# Designing a minibinder against a bacterial 2-keto-3-deoxy-L-rhamnonate aldolase

Target sequence: MVCLKERLRNGEVLVGSWITLAHPAIAEIMARAGFDWLTIDLEHSVITIREAEELIRVIELCGVAPLVRVSANDPVQIKRVMDAGAHGVIVPMVNTPGEAADAVAAVQYPPAGRRGVGLARAQGYGTGFRPYLEWLRADAVVIVQVEHVDAVNCLEDILSLPGVDGYFIGPYDLSASMGLAGEFDHPEMVGVLERIKRAGEDFGKPGGLHVVEPDTSRLEECINQGFRFIAYSLDTRMLDNACRTGLLAVRESGAGREG

Starting binder sequence: DRRRRFFARSLREAIAIDTDDLPEEARKAAEEAKKELREILRILENLDPNLSEEEQRKVIIALRRRADDAIFERAFEGGVKELEKELERKRR

Predicted starting complex, target first:
């Protein structure tokens, strides 16, 4: 089976989603839907590391790549989610090449990094250590979030780093850092997004962003724009949308009227 | 162009990293990686000037992947031996 890192390097369109509800049924349902990756979001949820490990297990057993968005560029948290069996991390607010290097170093063992060695789930509780070392070198994924103008000012140095596999744009925070909060159609914002996309193409490091609502036209648009690592909605928005769409359709059709 | 200059700078910086503090197997692996990086730098500095921009981009991306792989492959070889020795000591 071709791993996530190789699929990224091949320029495949990889559509994933976010999980913020810490129930294994959610993870199982979404994994069986056919996403290329699923990210457990520790930045904007109350999910604990213990819960993340359970979700990682479910996603992985369904044959989907489990990722974790860490709450910060914190080597202790990165180590713990990698030890839980995450196939990689999405690291928020990476603004300098040093911060990008720190994220890579937190994932990798010496001499490629500084992560301490454990015998946790990822290492088969000890019996899978040698296969894990081989997997970690070849297949572990590090995605950096580009969500501040400072990152754009260091873009080439960040994206050229060995061990950075791709990027993920945080458009709202990026726009806010530019004094253009939420103004995504502003020419400066459009220009910055194009610059990020072009830099990723130049260094062979693919990326994308989040299509927050479950809107397939927006997803197709992102693909056509050249983004390759795209989050399609998230558990809560898909659930809310499915509930409301069905009920609204019934009410607008007049089904259940007395008449 | 700028892509080539940024990449060449990256390679020179990686080659220049002091590895004297690494354990012997990791240091040997680092020096093998540096040999590969020097070869990649030589290729990069001698790119055929007649390549189209698209051809040059593809070559530079392939060289970047080769450089990344050399760094991680050699780190793996040296690191695996050291980590395995450390785990064996702990199990006894």

All structures and binding effects here are computed estimates that only experiments could confirm.

## Candidate 1: F6->A

F6, in the binder's first helix, packs against target E156. With F6->A, the binder's predicted hold on the target tightens. The alanine still touches target E156 and adds D157, while binder I60 and I61 gain contact with target F203. Removing the bulky ring may let the helices settle closer. This becomes the current lead.

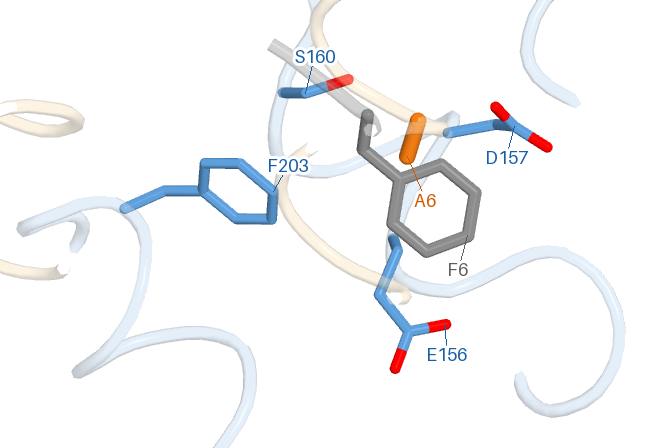
F6->A beside target E156, D157, S160 and F203, with the old side chain gray, the new one orange and target residues blue. Dashes in these pictures mark polar contacts in a single prediction; the text follows the consensus of the predictions, so the two can differ.

## Candidate 2: A26->I + R91->N

Binder A26, in the second helix, rests on target P111, and R91, near the C terminus, hydrogen-bonds to the backbone of target G126. A26->I + R91->N is predicted to be neutral for binding. The isoleucine touches both target P110 and P111, while the asparagine makes no lasting contact. A gain and a loss may cancel, or neither may matter much. The current lead stays.

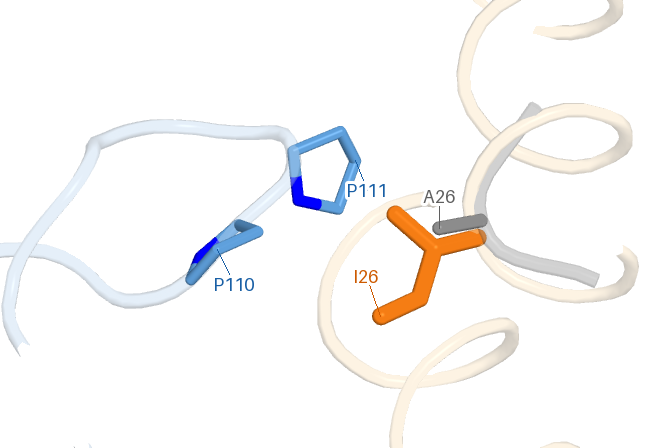
A26->I beside target P110 and P111.

## Candidate 3: D68->S

D68, in the binder's third helix, forms a salt bridge with target R9 and packs against P162. The binder bearing D68->S is predicted to fall far short of the current lead and is set aside. It has no reliable modelled placement, so its contacts cannot be read. Serine is shorter and uncharged, which suggests that the lost salt bridge is an anchor.

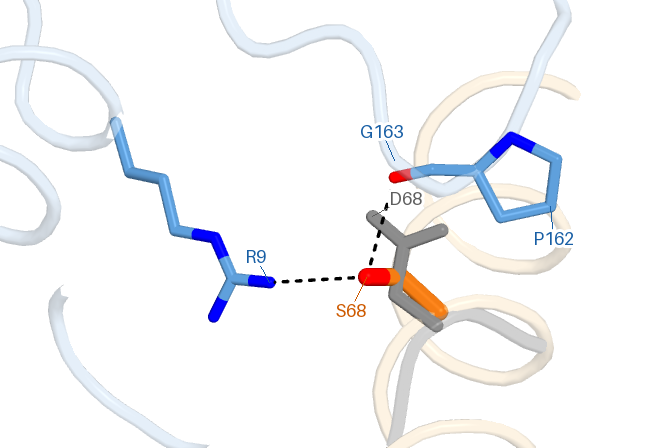
D68->S with target R9, P162 and G163.

## Candidate 4: F7->L

Binder F7, in the first helix, only grazes target S160 and F203. Applied to the current lead, F7->L favors predicted binding and is kept. The leucine packs against target S160, and binder S10 gains a hydrogen bond to that same serine. A smaller, more flexible hydrophobic side chain probably fits here more easily than a flat ring.

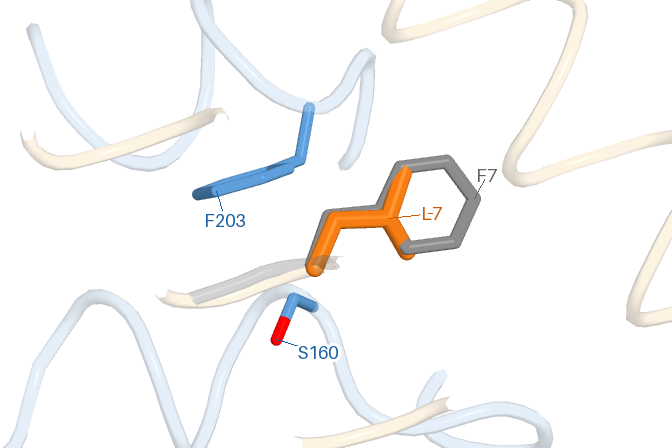
F7->L near target S160 and F203.

## Candidate 5: A75->S + G79->M

In the binder's third helix, A75 packs against target P111 and A112, and G79 just brushes P110. With A75->S + G79->M, the modelled hold loosens, and the pair is dropped. The serine adds hydrogen bonds to the backbone of target Y109 and P110, and the methionine packs against Y109, P110 and L133. However, binder L7 loses its packing on target S160, and S10 its hydrogen bond. Local gains may come at the cost of a shift elsewhere, though neither replacement can be singled out.

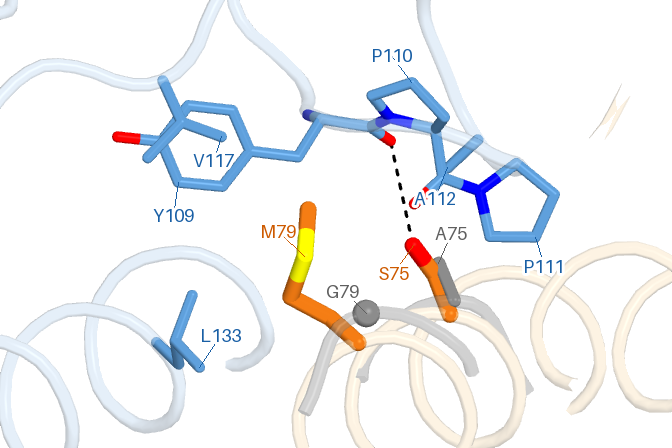
A75->S + G79->M with target Y109, P110, P111, A112, V117 and L133.

## Candidate 6: Q56->L + R64->N

Binder Q56 has no persistent target contact. R64, also in the third helix, packs against target F203 and K205 and hydrogen-bonds to the F203 backbone, but its positive charge lies close to that of K205. Q56->L + R64->N is predicted to benefit binding, and both are carried forward.

The leucine stays off the interface, while the asparagine packs against target S160. Binder R57 gains a salt bridge with target D202, although it also nears the like charge of R198, and binder D68 hydrogen-bonds to the target's G163 backbone. Relief of repulsion from K205 is a plausible reason, but L56 could contribute indirectly.

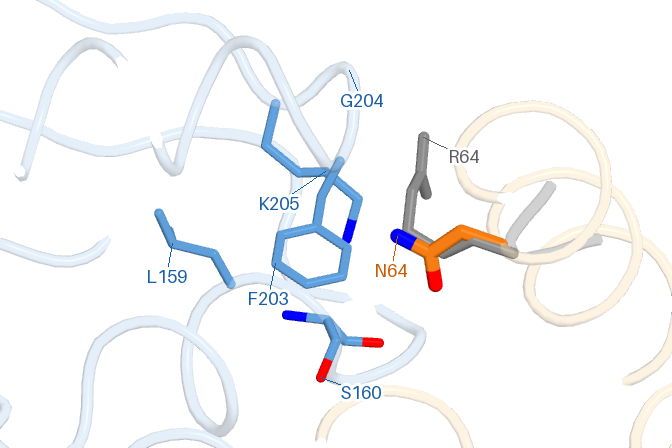
R64->N with target L159, S160, F203, G204 and K205.

## Candidate 7: S10->T + R91->H

Binder S10 packs against and hydrogen-bonds to target S160, while R91 has no steady contact in the current lead. The binder bearing S10->T + R91->H is predicted to perform like that lead, which is retained. Threonine keeps the hydrogen bond and also touches target L161 and P162, though the backbone of binder A6 loses its bond to S160. The histidine remains unengaged. Preserving the hydroxyl may explain the tolerance.

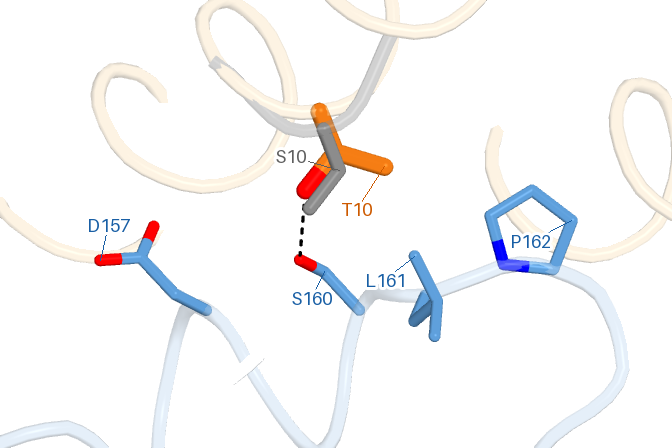
S10->T beside target D157, S160, L161 and P162.

## Candidate 8: F76->R

F76, in the binder's third helix, lies against L133, E134 and R137 of a target helix. Applied to the current lead, F76->R disfavors computed binding and is not kept. The arginine touches only target R137, bringing like charges together, and forms no salt bridge with E134. Repulsion and lost hydrophobic packing probably both contribute.

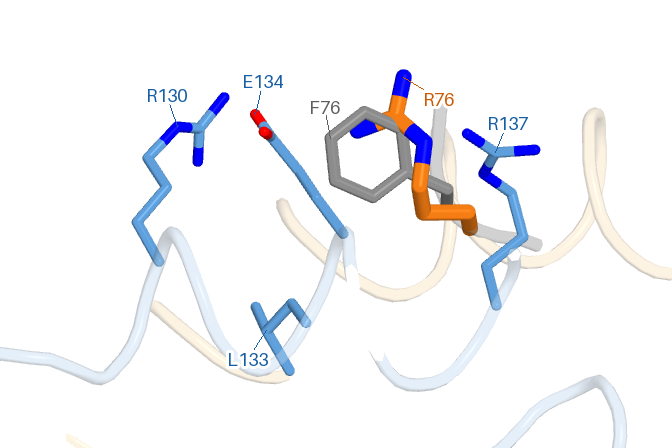
F76->R with target R130, L133, E134 and R137.

## Candidate 9: A6->Y + V80->T

Binder A6 touches target E156 and hydrogen-bonds through its backbone to S160, while V80, in the third helix, packs against target L133. With A6->Y + V80->T, the predicted hold loosens sharply, so the current lead stands. The tyrosine touches target E156 and D157, but the backbone bond is gone, and binder R57 and I61 stop packing on target D202. The threonine contacts target R130 and L133. A ring at position 6 may prop the helix away, consistent with candidate 1, although the more polar T80 could share the blame.

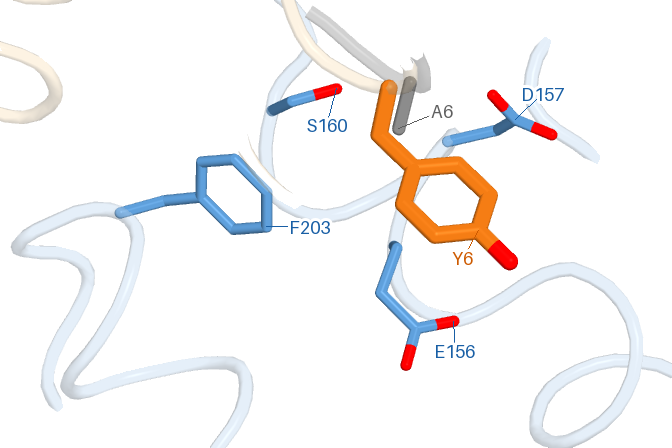
A6->Y beside target E156, D157, S160 and F203.

## Candidate 10: I71->L

I71, in the binder's third helix, packs against target loop residues A112 and P162. For this binder, I71->L is predicted to be detrimental and is not adopted. The leucine hardly reaches either residue, and binder F72 loses contact with target R137. The two side chains are isomers, so shape is the likely cause: isoleucine branches nearer the backbone.

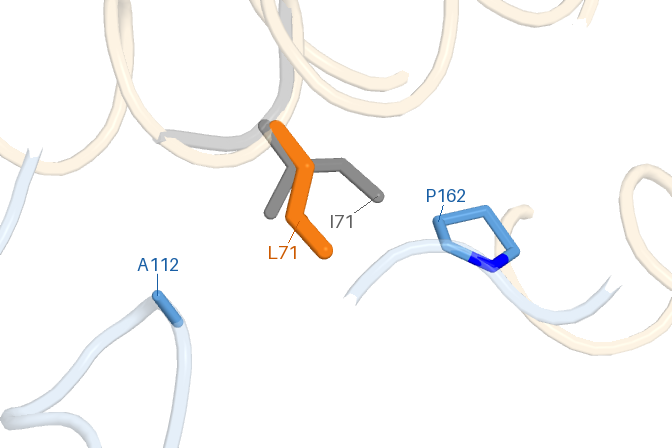
I71->L with target A112 and P162.

## Candidate 11: S10->L + E84->D

Binder S10 hydrogen-bonds to target S160, and E84, late in the third helix, forms a salt bridge with target R130. The binder bearing S10->L + E84->D is predicted to underperform the current lead, and neither replacement is kept. The aspartate preserves its salt bridge. The leucine packs against target L161 and P162 but has no hydroxyl to offer S160. Binder A6 also loses its bond to S160, and binder R2 its salt bridge with target E156. Given the tolerance of threonine in candidate 7, the missing hydroxyl is a reasonable suspect, though it is not isolated.

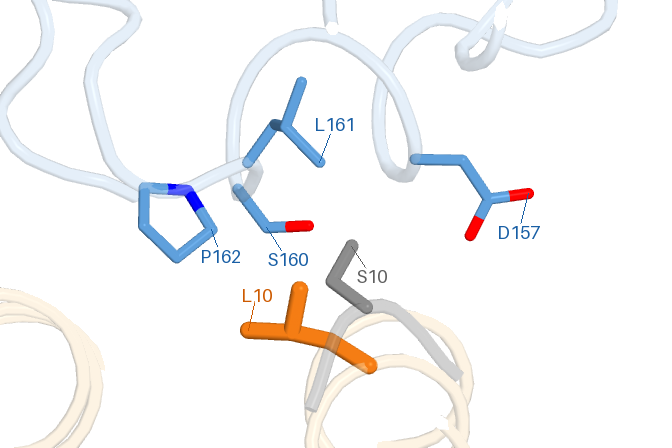
S10->L beside target D157, S160, L161 and P162.

## Candidate 12: A75->W + L87->V

Binder A75 sits against target P111 and A112, and L87, farther along the third helix, against target L119 and F129. Applied to the current lead, A75->W + L87->V disfavors modelled binding and is discarded. The valine retains both partners, but the tryptophan keeps only P111, and binder I71 also loses target A112. The large ring may crowd this loop, although the shorter valine could also pack less well.

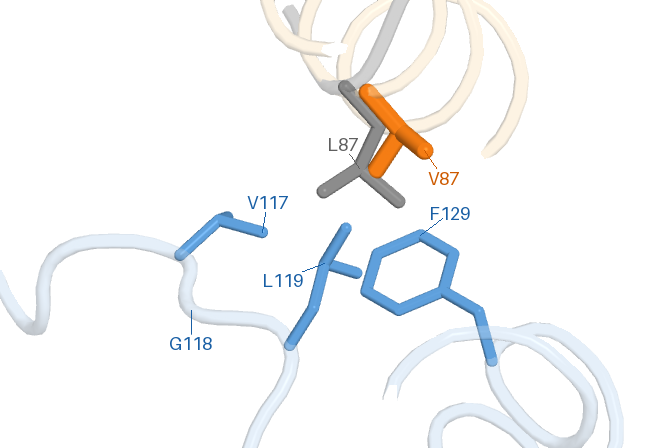
L87->V with target V117, G118, L119 and F129.

## Candidate 13: D21->G + G79->M

Neither D21, in a binder loop, nor G79, in the third helix, steadily touches the target. With D21->G + G79->M, the predicted hold tightens, giving a new current lead. G21 remains off the interface, while the methionine packs against target Y109 and L133, and binder V80 gives up its L133 contact.

Methionine plausibly fills hydrophobic space that glycine leaves empty. It also appears in the unfavorable candidate 5, however, with a different partner and an earlier lead. Its benefit may depend on context, and G21 may help by changing the loop's flexibility.

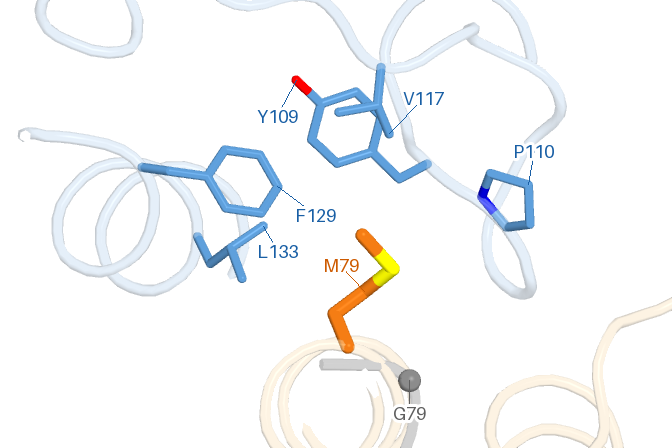
G79->M with target Y109, P110, V117, F129 and L133.

## Candidate 14: I71->L

In the current lead, which now carries M79, binder I71 still packs against target A112 and P162. Applied to this binder, I71->L is predicted to be detrimental, and isoleucine stays. The leucine keeps target A112 but loses P162. Together with candidate 10, this suggests that isoleucine's shape better spans the two loops.

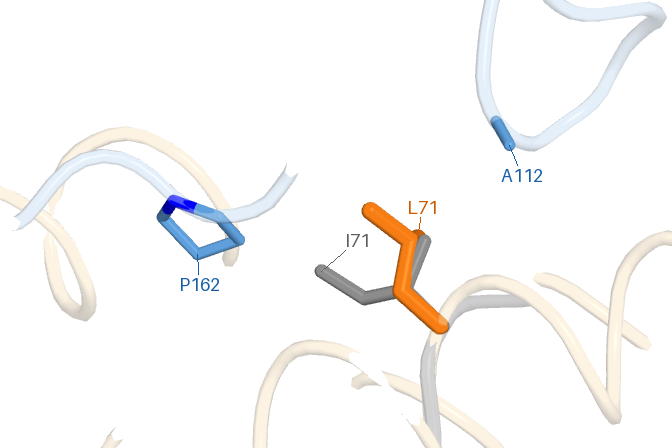
I71->L near target A112 and P162.

## What the target wants from a binder

The best design is candidate 13, which carries F6->A + F7->L + D21->G + Q56->L + R64->N + G79->M. It is predicted to bind far better than the starting binder, and its modelled interface is well defined.

Final binder sequence: DRRRRALARSLREAIAIDTDGLPEEARKAAEEAKKELREILRILENLDPNLSEEELRKVIIALNRRADDAIFERAFEGMVKELEKELERKRR

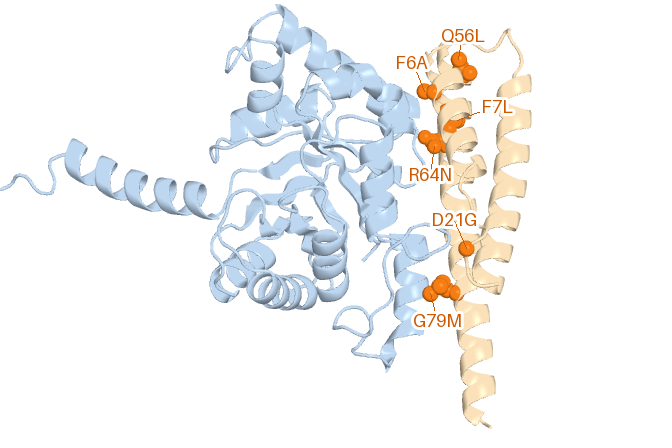
The final complex, with the target pale blue, the binder pale orange and side chains that differ from the start as orange spheres.

Around target E156, D157 and S160, the predictions favor compact binder side chains: alanine at 6, leucine at 7, and serine or threonine at 10. Neutral asparagine at binder position 64 appears preferable to arginine near target K205, though it is tested only alongside L56.

The acid at binder position 68, paired with target R9, appears especially important. Other modelled salt bridges, not directly tested, join binder R2 to target E156, R3 and R57 to target D202, R9 to target D157, D69 to target R9, and E73 to target R137.

Along the binder's third helix, the predictions favor hydrophobic side chains of the right shape: isoleucine at 71 against target A112 and P162, phenylalanine at 76 against target L133, E134 and R137, and probably alanine at 75 and methionine at 79. They disfavor removing the charge at 68, leucine at 71 and arginine at 76, and, less certainly, aromatic rings at 6 or 75 and loss of the hydroxyl at 10.